The target, a glutaredoxin-like protein from Lachancea: MLFIRRFHAASALANYAHVNLTLFSKANCGLCDKAKGVLSQVLAEKPYADIGVKIIDIDEPQNKEWWTKYCLDVPVLHIENTKNPGSLSKIFHKLDVDQVKHQVQDSQ

The starting nanobody (VHH): EVQLVESGGGVVQPGGSLRLSCAASGFPIILFNMSWVRQAPGKGPEWVSSIKANGDRTLYADSVKGRFTISRDNSKNTLYLQMNSLRPEDTALYYCAKEYSETGALEYSSQGTLVTVSS

The site comprised a target helix bearing G30, D33, K36, L39 and S40, a strand around I55, and loops containing N28 and E60. Binder L31 lay between helix and strand, binder residues 100 to 102 gathered around target D33, and binder K52 and R57 formed salt bridges with target E60. Numbering is sequential along each chain and follows no antibody scheme. All structures and outcomes were computed, and none was confirmed by experiment.

The first mutant, S101D, replaced a binder serine that hydrogen-bonded to target D33, K36 and the backbone of N28. Predicted binding was far weaker, and no reliable pose emerged. The starting interface may have depended on the serine hydroxyl.

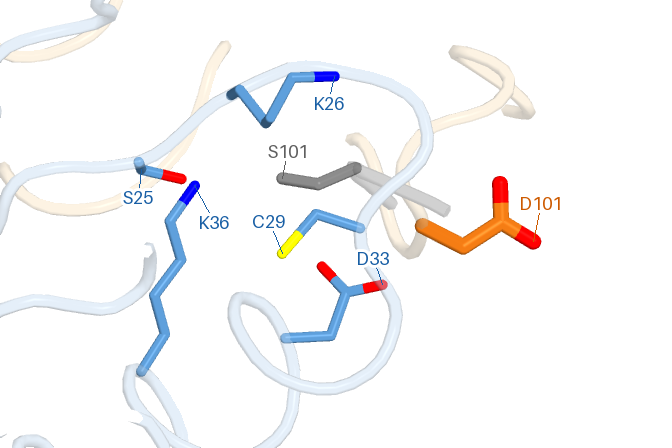
S101D laid onto the earlier pose, with the old side chain gray, the new one orange and target residues, including D33 and K36, blue. Only one of the repeated predictions is pictured each time, with dashes for its possible hydrogen bonds; the text goes by what most predictions agree on, which may be fewer bonds.

P28A/Y100R changed a proline resting on target S40 and a tyrosine lying against target D33. The pair weakened predicted binding. The binder's placement was uncertain, and either lost ring could have been responsible.

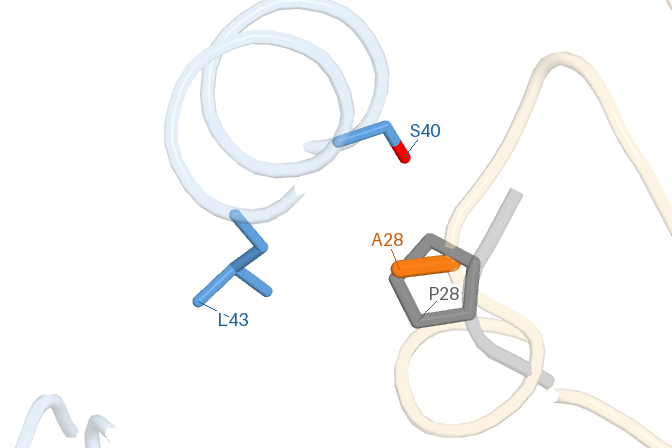
P28A beside target S40 and L43.

F32T put threonine in place of a phenylalanine that touched target K36. Predicted binding fell sharply, leaving no dependable pose. Threonine was probably too short to cover the hydrocarbon stretch of the lysine.

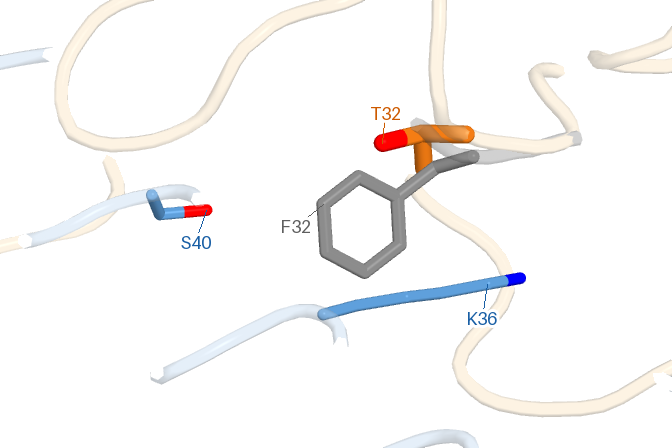
F32T laid onto the earlier pose, near target K36 and S40.

L31H altered the leucine that contacted target K36, L39 and I55 and made a backbone hydrogen bond to K36. This mutant was predicted to bind far more weakly. It could not be placed reliably, perhaps because a polar ring suited the largely nonpolar patch poorly.

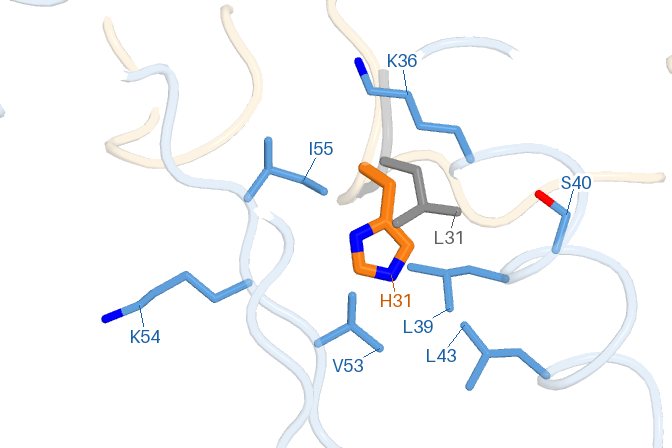
L31H overlaid on the earlier pose, among target K36, L39 and I55.

E102H replaced a glutamate that lay on target G30 and hydrogen-bonded through its backbone to the similarly charged target D33. Predicted binding became much weaker, with no clear pose. Any relief from repulsion was apparently outweighed by other effects.

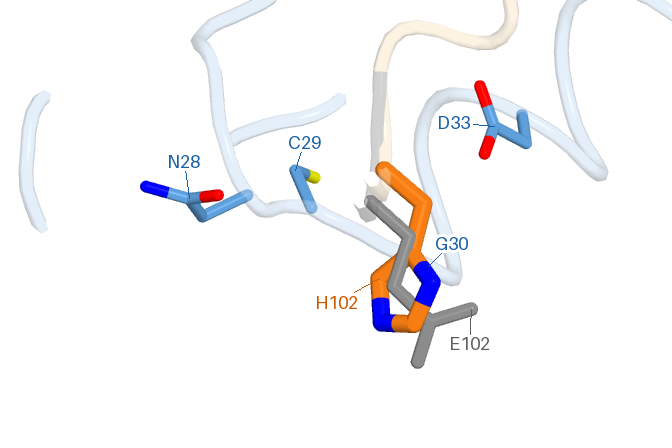
E102H near target G30 and D33.

L31I substituted an isomer for the leucine between the target's helix and strand. The result was weaker predicted binding and an unresolved pose. Isoleucine is equally large but branches nearer the backbone, so shape seemed to matter here.

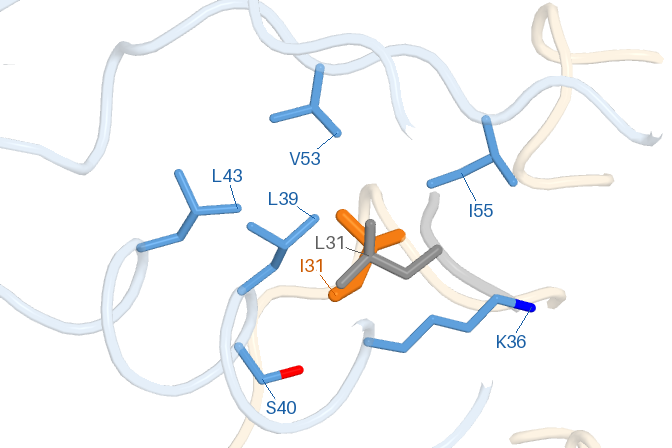
L31I among target K36, L39, V53 and I55.

F32Y added a hydroxyl to the ring against target K36. Predicted binding was stronger, making this the best design so far. The ring kept its contact, while binder N54 newly packed against target D57 and hydrogen-bonded to its backbone and to target N63. The benefit may therefore have come from a small shift in how the binder sat.

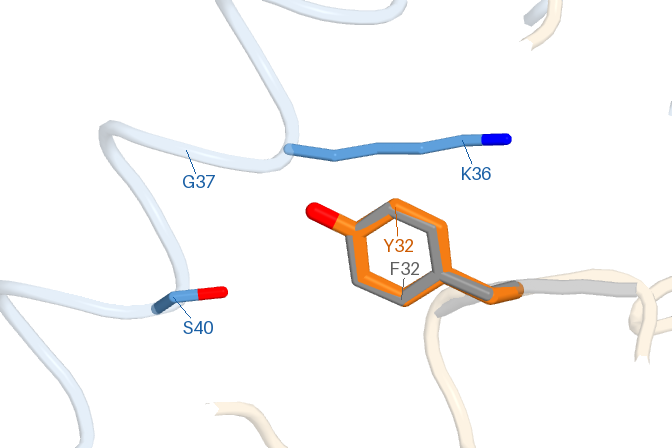
F32Y beside target K36, G37 and S40.

With Y32 carried forward, S101M replaced the serine that bonded to target D33 and K36 and the backbones of N28 and now C29. Predicted binding dropped steeply. No trustworthy pose remained, and a long nonpolar side chain was probably hard to fit among these polar groups.

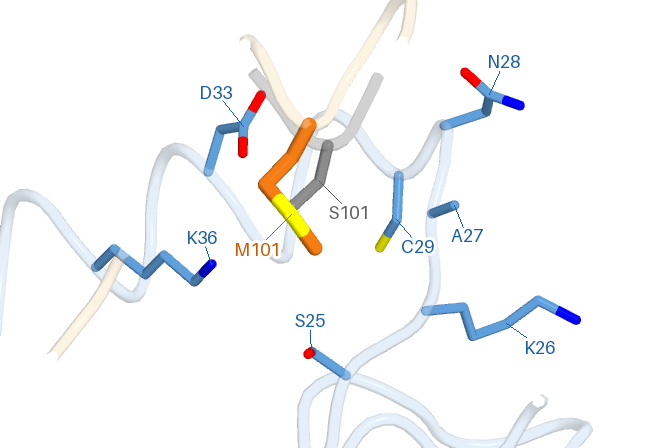
S101M near target N28, C29, D33 and K36.

S101D was then tried at the same hydrogen-bonding serine in the Y32 design. Predicted binding was essentially unchanged, and serine was retained. The aspartate kept backbone bonds to target N28 and D33, touched C32 and formed a salt bridge with K36, while binder L31 gained contact with target V53. The bridge may have offset repulsion from target D33. A substitution that had been very costly alongside F32 was thus tolerated alongside Y32.

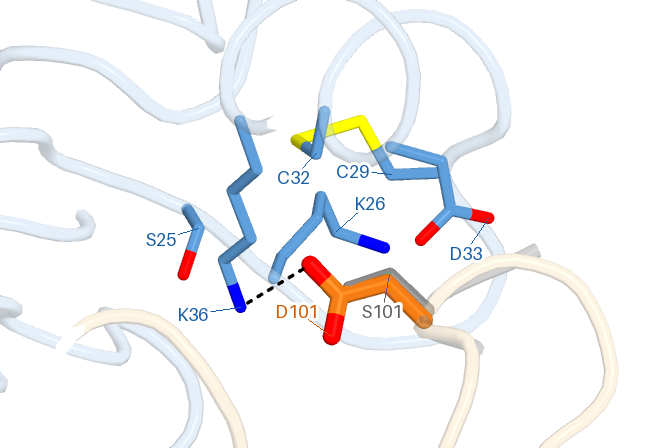
S101D with target C32, D33 and K36.

N54S shortened the asparagine that touched target D57 and E60 and bonded to N63 and the D57 backbone. It strengthened predicted binding and joined Y32 in the best design so far. Serine gave up target E60 and N63 but hydrogen-bonded to the backbones of both I55 and D57 and lay against I56 and D57. Its shorter reach seemed a closer match for the strand.

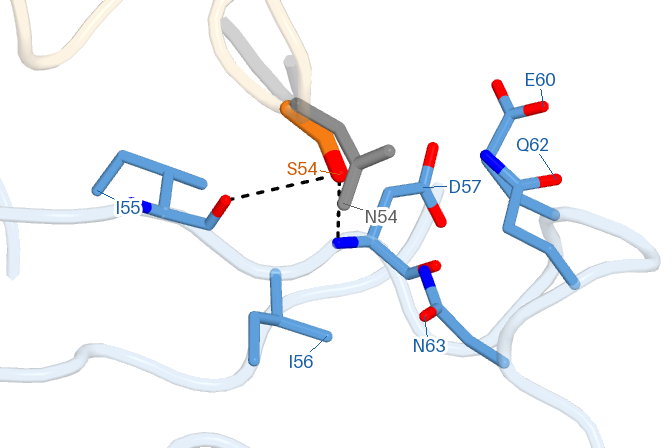
N54S alongside target I55, I56, D57 and N63.

P28Y/I30V changed the proline on target S40 and an isoleucine on target V53. Much weaker predicted binding followed. Tyrosine reached target L43 as well as S40, but valine only grazed V53 and I55. Looser packing on the strand was a plausible cause, although neither substitution was tested alone.

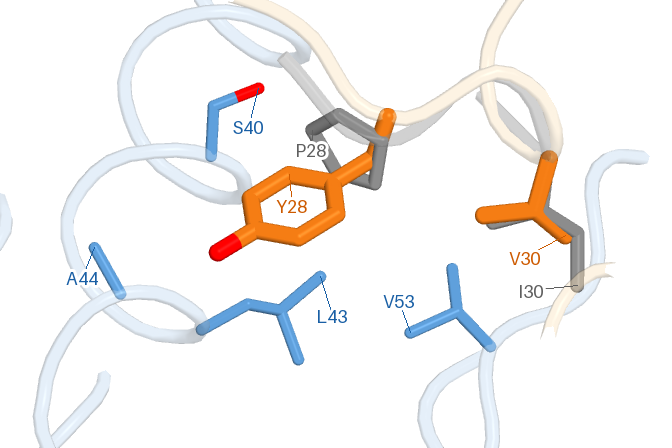
P28Y/I30V with target S40, L43 and V53.

P28K/Y32W replaced the same proline along with the tyrosine on target K36. Predicted binding grew stronger, and both substitutions were kept. Lysine lay against target S40 and L43 and made a backbone hydrogen bond to S40, tryptophan covered target D33 and K36, and binder L31 regained contact with target I55. Broader coverage of the helix probably helped, but the credit could not be divided.

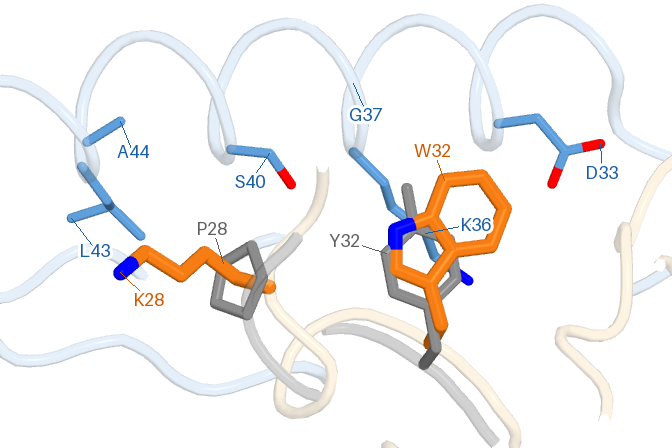
P28K/Y32W with target D33, K36, S40 and L43.

A53F/R57M altered an alanine against target I55 and the arginine paired with target E60. Relative to the new best design so far, predicted binding was far weaker, with no settled pose. Crowding by the ring, loss of the salt bridge, or both could have accounted for it.

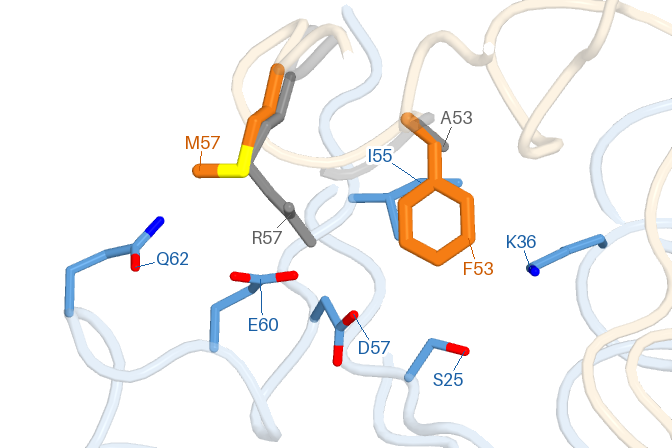
A53F/R57M near target I55, D57 and E60.

E102P put proline where glutamate touched target G30 and made a backbone bond to D33. The loss in predicted binding was large, and the pose became uncertain. Proline restricts the backbone and lacks an amide hydrogen, either of which might have disrupted that bond.

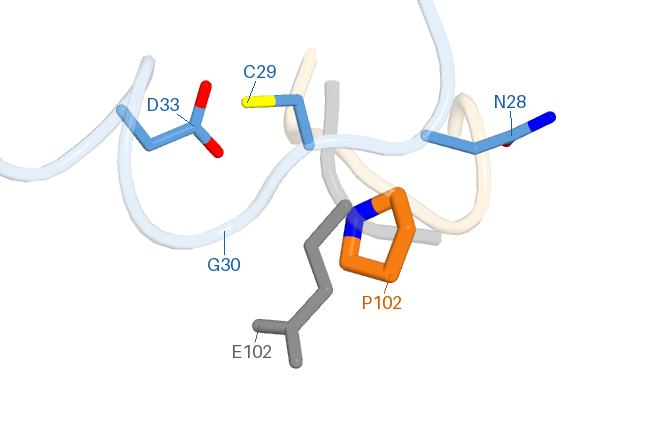
E102P beside target C29, G30 and D33.

L31Y replaced a leucine that by now contacted target K36, L39, S40, V53 and I55. Predicted binding weakened greatly. No convincing placement was found, as might be expected if the ring was too large for the space.

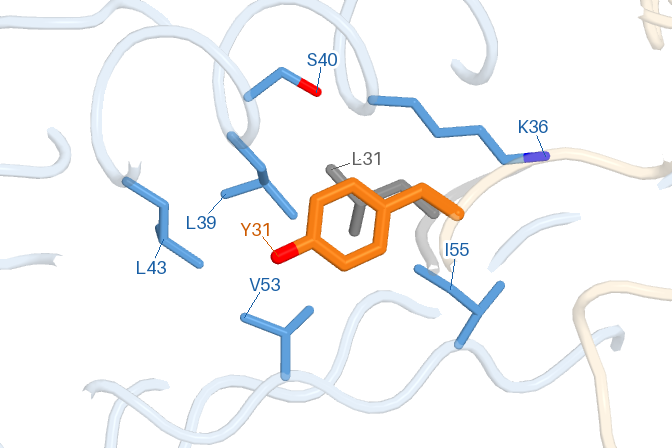
L31Y among target K36, L39, V53 and I55.

E102D trimmed one methylene from the glutamate beside target G30 and D33. This mutant was predicted to bind more weakly. Aspartate preserved the packing and the backbone bond, and its charge no longer sat close to target D33, so the contacts did not explain the loss.

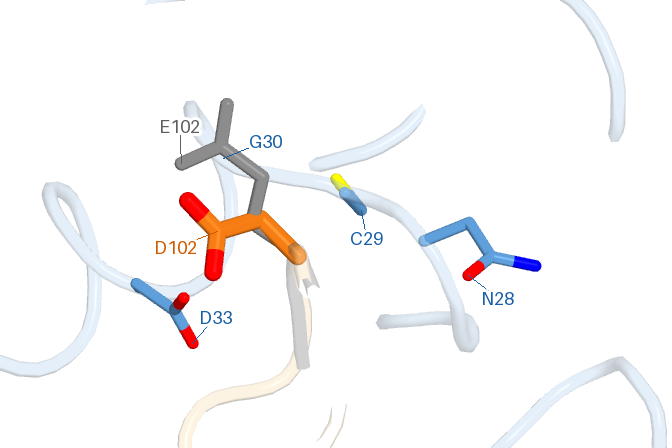
E102D beside target G30 and D33.

L31E exchanged the leucine spanning the target's helix and strand for glutamate. Predicted binding was far weaker, and the complex could not be modelled with confidence. Burying a charge against target L39, V53 and I55 was probably costly, even with K36 nearby.

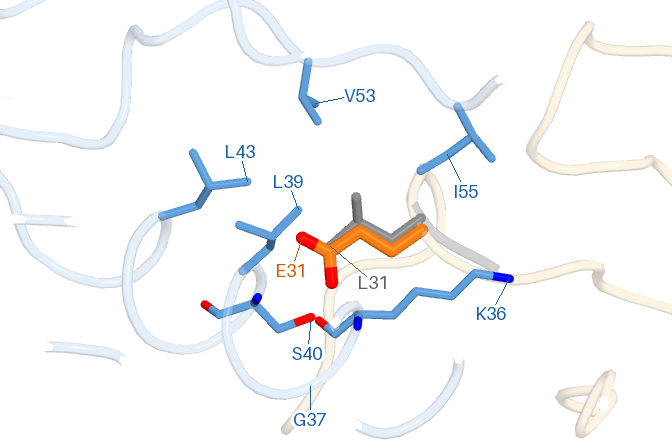
L31E laid onto the earlier pose, among target K36, L39, V53 and I55.

The best design overall carried P28K/F32W/N54S. Its predicted binding was far stronger than that of the start, and its interface was modelled with moderate confidence.

Its sequence: EVQLVESGGGVVQPGGSLRLSCAASGFKIILWNMSWVRQAPGKGPEWVSSIKASGDRTLYADSVKGRFTISRDNSKNTLYLQMNSLRPEDTALYYCAKEYSETGALEYSSQGTLVTVSS

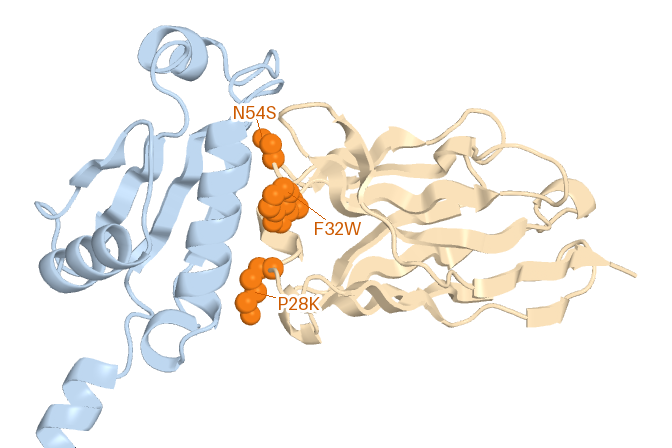
The final complex, with the target pale blue, the binder pale orange and the side chains changed by P28K/F32W/N54S as orange spheres.

Against this target, the predictions favored a binder that held the helix and the strand together. Between them, binder position 31 did best as leucine, ahead of its isomer and far ahead of histidine, tyrosine and glutamate. Position 32 called for an aromatic ring over target K36, with the best result coming from tryptophan combined with lysine at binder position 28. Along the strand, a small hydroxyl side chain at binder position 54 suited the target's backbone.

Near target D33, the predictions favored glutamate at binder position 102 despite the like charge, and serine at 101, where aspartate was tolerated in one background but methionine fared poorly. Binder I30, A53, R57 and Y100 also lined the interface and appeared worth keeping, though each was changed only as part of a pair. The changes to avoid were bulk or charge at binder position 31, loss of the ring at 32, and replacement of E102 merely because it sat beside another acid.